A tryptophan lies at the floor of the binding pocket in FK506-binding protein 2 from Saccharomycetales, surrounded by aromatic and aliphatic side chains, with arginines around the rim. This protein is the target, and the binder is an 83-residue helical minibinder. All structures and binding outcomes here are computed predictions, not measurements.

Target sequence: MLSQIWILFTFMVCVIASKSKSDGLKFEITKKIPISKCKLKALPGDMVSVHYTGSLAENGKVFDSSLRRNEPIQFKLGAGQVIAGWEQGITGMCLGEKRTLHIPPELAYGSRGAGGVIPPNAVLDFDVELVDIARN

Starting binder sequence: SLEEEAREVVSRLHRIYSEKGYKGYLTVDLYRSVLKEAESKEEVVEAARDFYEFMKDFVPPEDEEAKRLLERVREVYEALAAQ

This is the structural model for those sequences.
């Protein structure tokens, strides 16, 4: 009886401990570009064009999407124009790759949030697609 | 209208932040979308006030045009609220 409770407690602690290393970005590749077809990877200094859909992880509410406008956002990677979770999650993407970014508040809008839209301490989910890279 | 002016001033800031590569560009783009979708005077006032309060920490002190435009956002939403 105690060994069963101890095993469950140890399992919970191990799972929590392994997830507690997530003080940074987590992501999944949702459309992989084969190595032989990855002609270009996004690097700091590149002008990148990204399609995205952003949602609150707590309830799935979409707060913005470039797809509704059919217009990607263009920005210089590494310049601080976007939230840190985007810079980390988009760096290294192959052209045409898709990812889902799970961005903790420390890499997004923190305890401040973005009033009326992003609540304080929000974890954000972004589906992103790298649709263009302009280098030089 | 003052509602249209709020949207226009934020759109001008959006262009500056894009062209100059300023920090906060994603957030300027977010509030530009929020203002576009606002349906009432009250929603425009709230979105513009929230934008102003957020952006005060992101306007480079050396960019006089961006500073003036951000202050114009405040002037516009205060005038709207007074109607």
């Amino acid at each position: 009886m105690l060994s069963q409770i101890w095993i469950l407690f140890t399992f919970m602690v191990c799972v929590i401990a392994s997830k507690s290393k997530s003080d940074g970005l987590k992501f999944e590749i949702t459309k992989k570009i084969p190595i032989s077809k990855c002609k270009l990877k996004a690097l700091p200094g590149d002008m990148v064009s990204v399609h995205y859909t952003g949602s609150l992880a707590e309830n799935g509410k979409v707060f913005d999407s470039s797809l509704r406008r059919n217009e990607p956002i263009q920005f210089k990677l590494g310049a601080g124009q976007v939230i840190a979770g985007w810079e980390q999650g988009i760096t290294g993407m192959c052209l045409g790759e898709k990812r889902t970014l799970h961005i903790p508040p420390e890499l997004a809008y923190g305890s401040r949030g973005a009033g009326g839209v992003i609540p304080p301490n929000a974890v954000l989910d972004f589906d992103v697609e790298l649709v263009d890279i302009a280098r030089n | 209208s003052l509602e249209e002016e709020a949207r226009e001033v934020v759109s001008r800031l959006h262009r500056i932040y894009s062209e100059k590569g300023y920090k906060g560009y994603l957030t300027v783009d977010l509030y530009r979308s929020v203002l576009k979708e606002a349906e009432s005077k009250e929603e425009v006032v709230e979105a513009a006030r929230d934008f102003y309060e957020f952006m005060k920490d992101f306007v480079p002190p050396e960019d006089e045009e961006a500073k003036r435009l951000l202050e114009r956002v405040r002037e516009v939403y205060e005038a709207l609220a007074a109607q």

Every mutation is in the binder. Each variant is built on, and compared with, the best design so far, called the reference.

## Variant 1: D29Y and Y31Q

What happens to binding when D29Y and Y31Q are introduced into helix 2?

Result: Predicted binding decreases sharply. In the reference, D29 hydrogen-bonds to the target's Y52 and forms a salt bridge with its R69, while Y31 rests on the target's A114 and V117 and bonds to its G115 backbone. The variant cannot be placed reliably on the target, so its contacts are unknown and neither mutation can be blamed alone. Both are dropped.

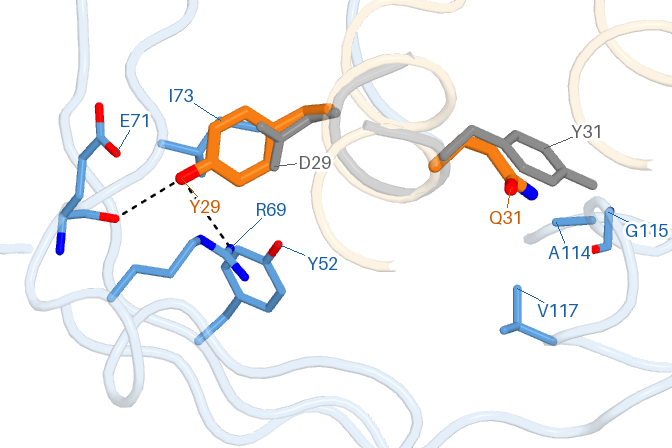
D29Y and Y31Q near target Y52, R69, A114 and V117, with old side chains gray, new ones orange and target residues blue. Throughout, dashed lines are the polar contacts of just the one model drawn; the text goes by what most predictions agree on, which may be fewer bonds.

## Variant 2: F54E

What is the effect of F54E, in helix 3, on binding?

Result: Neutral, by prediction. F54 lies against the target's Y109 and A114. Glutamate keeps the A114 contact and trades Y109 for a salt bridge with the target's R112, so charge pairing may offset the lost packing. The reference is unchanged.

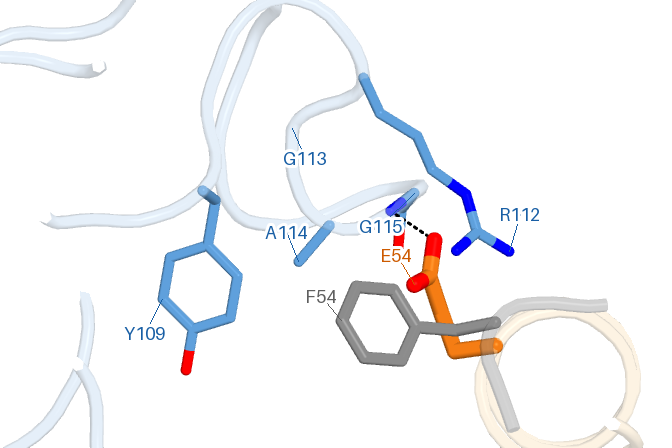
F54E beside target Y109, R112 and A114.

## Variant 3: F58E

Is binding preserved, improved or reduced following the loop mutation F58E?

Result: Improved, according to the model. Phenylalanine only grazes the target's R112, whereas glutamate forms a salt bridge with it, plausibly a better match for a positive rim residue. The binder's D57 gives up its own bridge to R112, while its F54 gains packing there and its G24 gains a backbone hydrogen bond with target G80. F58E is carried forward.

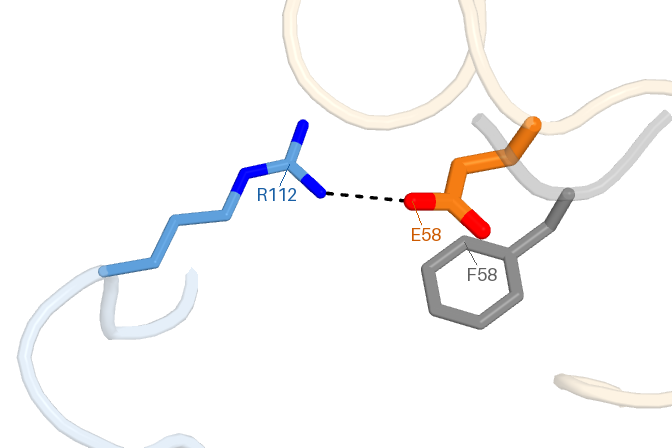
F58E beside target R112.

## Variant 4: L26Q

Is L26Q, in helix 2, expected to enhance or reduce affinity?

Result: It is expected to enhance it. L26 reaches into the pocket against the target's V82, I83 and W86. Glutamine still contacts V82 and W86, keeps the backbone bond with target Q81, and adds a hydrogen bond to the I83 backbone. The gain probably comes from satisfying a polar group inside an otherwise greasy pocket. L26Q joins the reference.

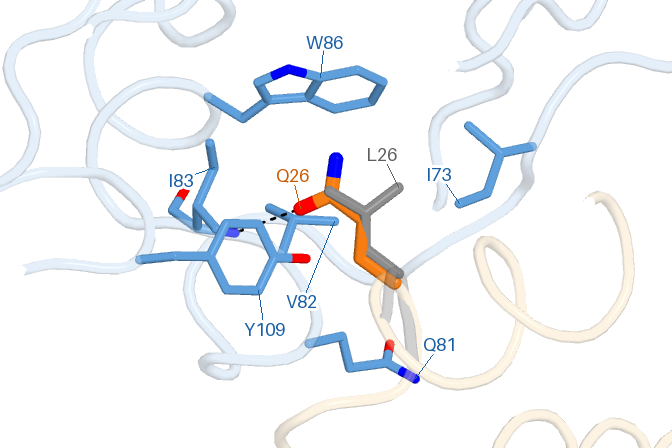
L26Q among target Q81, V82, I83 and W86.

## Variant 5: Y17M

Which direction does binding move with Y17M, in helix 1?

Result: Downward, in the prediction. Both tyrosine and methionine merely brush the target's Q81. However, the binder's G24 and Y25 lose their backbone bonds with target G80 and Q81, even as Y25 gains a bond to target Q74. Tyrosine may therefore help position that stretch of the binder. Y17 stays.

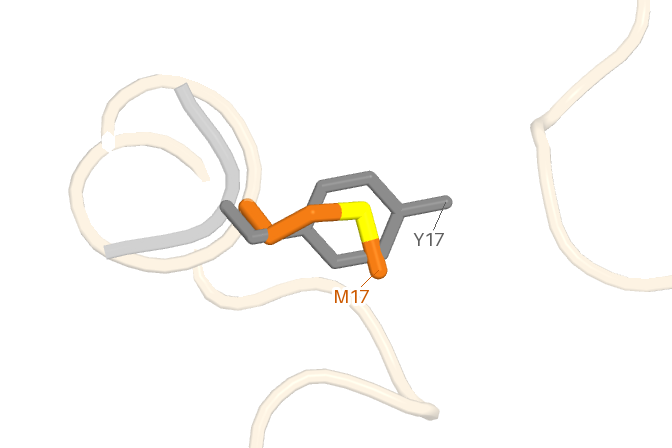
Y17M, with no target residue near enough to be drawn.

## Variant 6: Y17D and L30F

Would Y17D in helix 1, together with L30F in helix 2, hurt the binder's hold on the target?

Result: Yes, the pair is predicted to hurt badly. In the reference, Y17 hardly reaches the target, while L30 fits against its D64 and V117. The variant yields no dependable bound structure. Aspartate might unsettle the binder, or phenylalanine might crowd the interface, but their effects cannot be separated. Neither is kept.

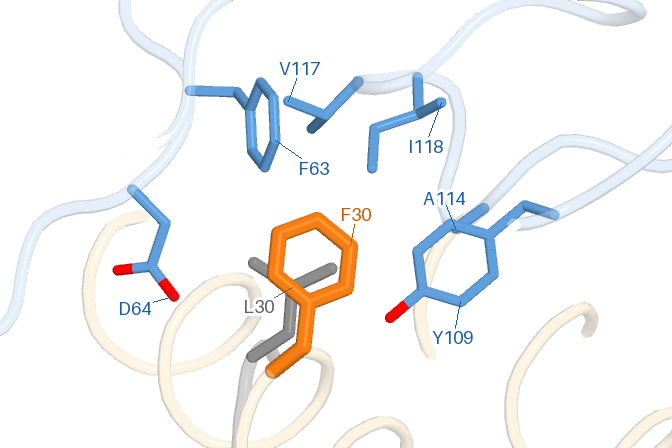
L30F among target F63, D64, V117 and I118.

## Variant 7: D29H and D50G

What happens to binding with D29H in helix 2 and D50G in helix 3?

Result: Predicted binding increases. D29 pairs with the target's R69 but also sits near its negatively charged D64. Histidine gives up the salt bridge, removes that repulsion and hydrogen-bonds to target Y52, while the binder's L30 gains contact with target F63. Glycine at position 50 loses most of the contact with target G115. Charge relief is a plausible explanation, though neither mutation is tested alone. Both are carried forward.

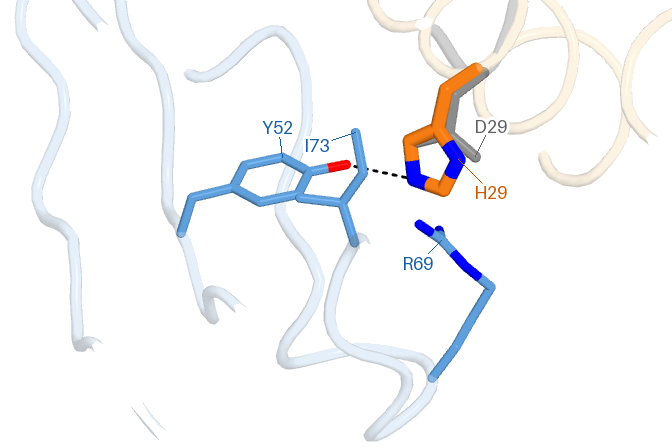
D29H beside target Y52, R69 and I73.

## Variant 8: K23N and L30Q

What is the effect on binding of K23N, in a loop, combined with L30Q in helix 2?

Result: Negative, as modelled. Position 23 touches the target's G80 either way. Q30 keeps leucine's contacts with target F63 and V117 but loses D64, and the binder's G24 loses its backbone bond with G80. A polar amide may suit this largely hydrophobic patch poorly, although K23N could also contribute. Both are dropped.

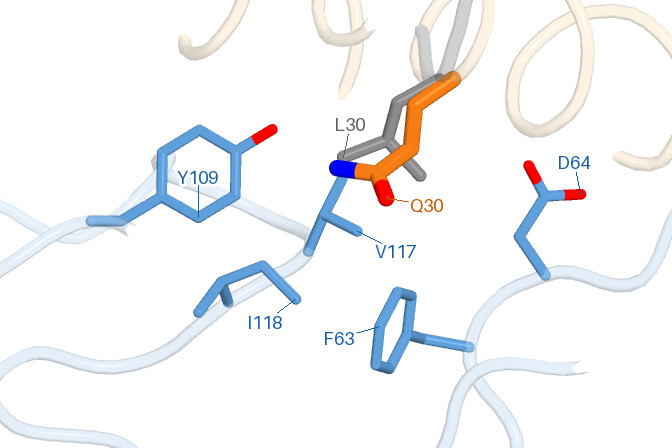
L30Q among target F63, D64 and V117.

## Variant 9: D57E

Is binding preserved, improved or reduced following the loop mutation D57E?

Result: It is predicted to be preserved. D57 now has only marginal contact with the target's R112, and the longer glutamate does no more, perhaps because the binder's E58 already engages that arginine. The reference keeps D57.

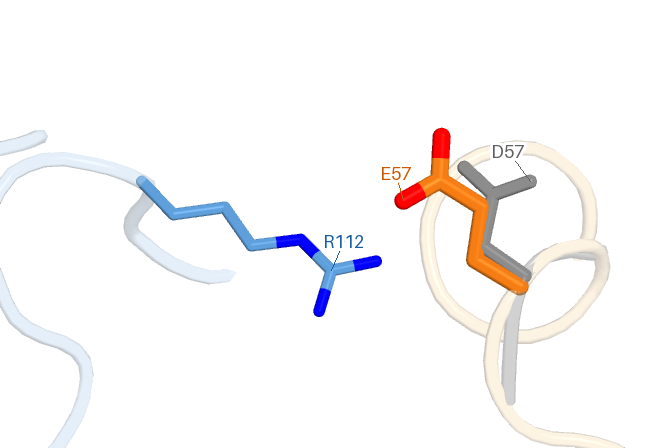
D57E near target R112.

## Variant 10: Y17M

With D29H and D50G now in place, is Y17M expected to enhance or reduce affinity?

Result: It is expected to reduce it. Either residue again just skims the target's Q81, and the only loss is between binder F54 and target A114. The contacts do not readily explain the outcome, but the repeated decline suggests a structural role for Y17, which is retained.

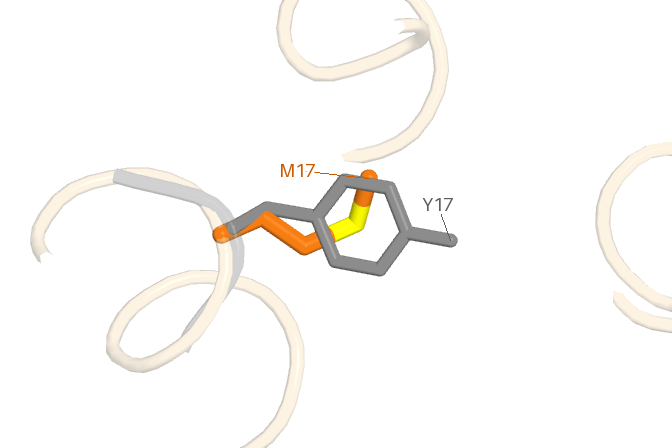
Y17M, with no target residue within drawing range.

## Variant 11: Y31F and S33N

Which direction does binding move with Y31F and S33N, both in helix 2?

Result: Nowhere; predicted binding stays about flat. Without its hydroxyl, residue 31 loses hydrogen bonds to the target's A114 and G115 backbone, but the ring still covers that loop. N33 exchanges serine's hydrogen bond to target R69 for bonds to target Y52 and D64. The mutations may each be harmless or may cancel out, and neither is adopted.

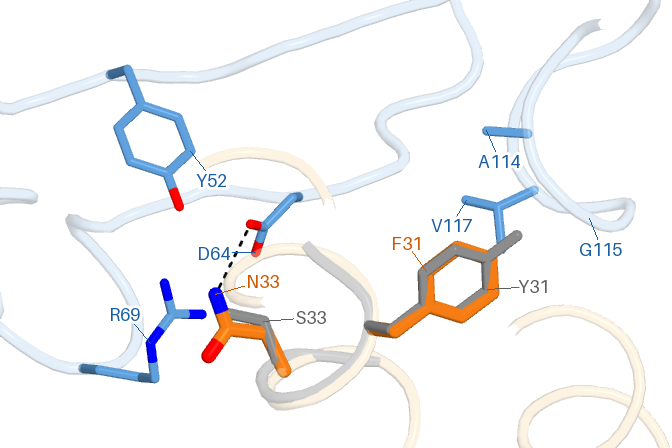
Y31F and S33N with target Y52, D64, R69, A114, G115 and V117.

## Variant 12: Q26W

Would Q26W, at the position facing the pocket, hurt how the binder sticks?

Result: Yes, it is predicted to hurt. Tryptophan touches more of the target's pocket, including Y52, Y109 and F126, and hydrogen-bonds to Y109. It loses glutamine's bond to the target's I83 backbone, however. The added packing apparently fails to repay that loss, or the large ring strains the fit. Q26 stays.

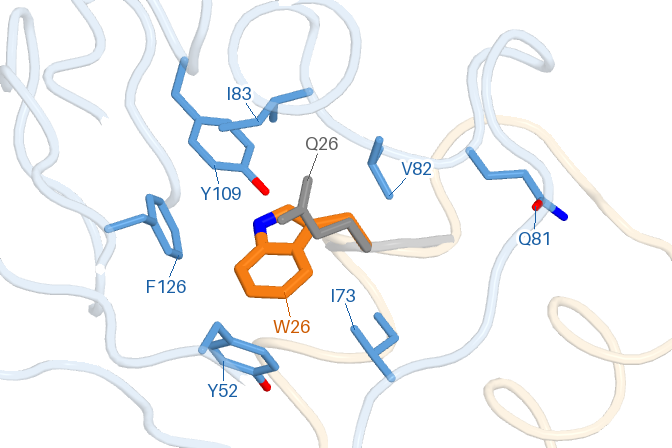
Q26W among target Y52, I83, Y109 and F126.

## Variant 13: E37K

What happens to binding when E37K reverses a charge in helix 2?

Result: Predicted binding stays about the same. E37 forms salt bridges with the target's R68 and R69, whereas lysine puts a positive charge near R68. Those contacts suggest a penalty that does not appear, possibly because water screens charges at the rim. The reference keeps E37.

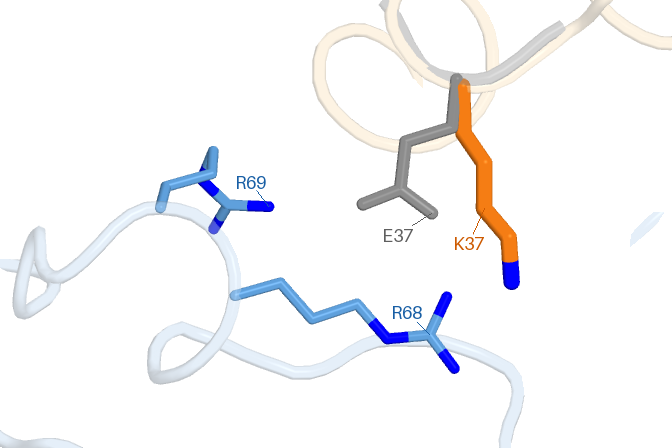
E37K beside target R68 and R69.

## Variant 14: Q26H

What is the effect of Q26H on binding?

Result: Neutral, as computed. Like glutamine, histidine nestles against the target's V82 and W86 and hydrogen-bonds to its I83 backbone. Leucine and tryptophan both lack that bond and fare worse than glutamine, which supports the inference that it matters. Q26 remains in the reference.

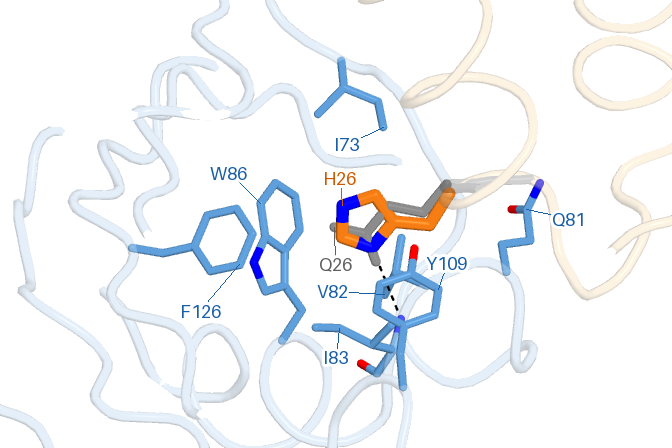
Q26H among target V82, I83 and W86.

## Variant 15: Y31L

Is binding preserved, improved or reduced following Y31L, in helix 2?

Result: Reduced, by prediction. Leucine touches the target's G115 but loses tyrosine's packing against target A114 and V117, along with its hydrogen bonds to that loop. Phenylalanine also lacks those bonds yet is tolerated alongside S33N, so the aromatic ring may matter more than the hydroxyl. Y31 stays.

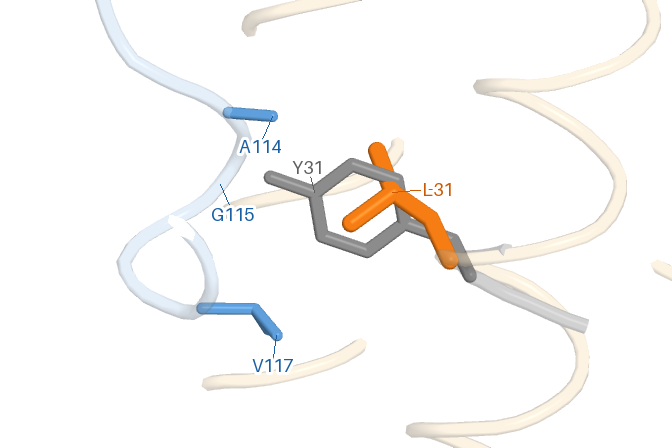
Y31L beside target A114, G115 and V117.

## Variant 16: F54Q

Is F54Q, in helix 3, expected to enhance or reduce affinity?

Result: It is expected to do neither. F54 leans on the target's Y109, R112 and A114. Glutamine retains A114 and hydrogen-bonds to the target's G113 backbone. As with F54E, a polar contact seems able to stand in for aromatic packing. The reference is unchanged.

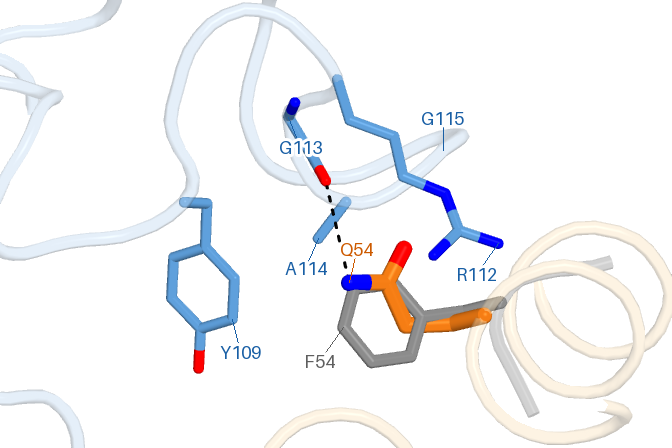
F54Q beside target Y109, R112, G113 and A114.

## Variant 17: S33N and K36R

Which direction does binding move with S33N and K36R, both in helix 2?

Result: Modelled binding stays roughly level. N33 hydrogen-bonds to the target's D64 in place of its R69 and rests against both, which may be an even exchange. K36 scarcely reaches target R69, and arginine finds no lasting partner on the target. Neither mutation is kept.

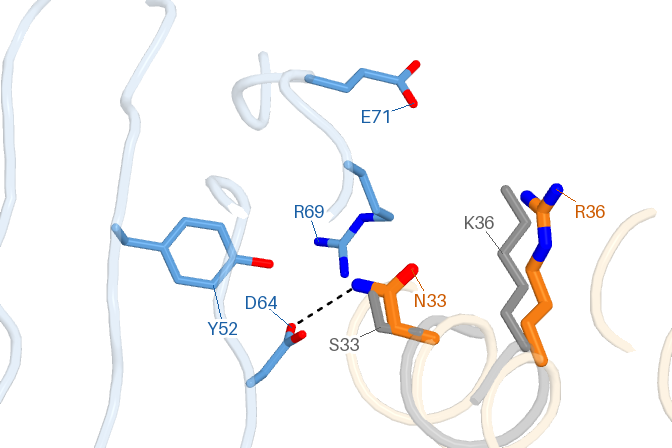
S33N and K36R near target Y52, D64, R69 and E71.

## The best design

Variant 7 is the best overall. It carries L26Q, D29H, D50G and F58E, and is predicted to bind far better than the starting design, with a confidently modelled interface.

Final binder sequence: SLEEEAREVVSRLHRIYSEKGYKGYQTVHLYRSVLKEAESKEEVVEAARGFYEFMKDEVPPEDEEAKRLLERVREVYEALAAQ

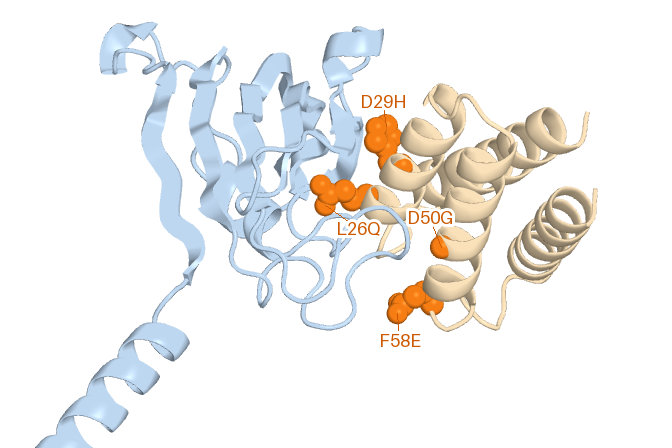
The final complex, with the target pale blue, the binder pale orange and side chains that differ from the start shown as orange spheres.

## What this target wants from a binder

The predictions favor an interface carried by helix 2, with the backbone of binder residues 24 to 26 bonded to the target's G80 and Q81. Position 26 does best with a medium-sized polar side chain, glutamine or histidine, that both contacts the target's W86 and hydrogen-bonds to its I83 backbone. Position 31 favors an aromatic ring against target A114 and V117, and position 58 favors glutamate facing target R112. Y17 is worth keeping despite its minimal contact.

On the less certain evidence of paired mutations, the predictions also favor histidine over aspartate at position 29, near the target's D64, and leucine at position 30, against its F63 and V117. Binder positions 33, 36, 37, 54 and 57 tolerate the substitutions tried.

The choices to avoid are leucine or tryptophan at 26, leucine at 31 and methionine at 17, along with the pair K23N/L30Q and especially D29Y/Y31Q and Y17D/L30F. Within the pocket, the predictions appear to reward a well-placed hydrogen bond more than extra bulk.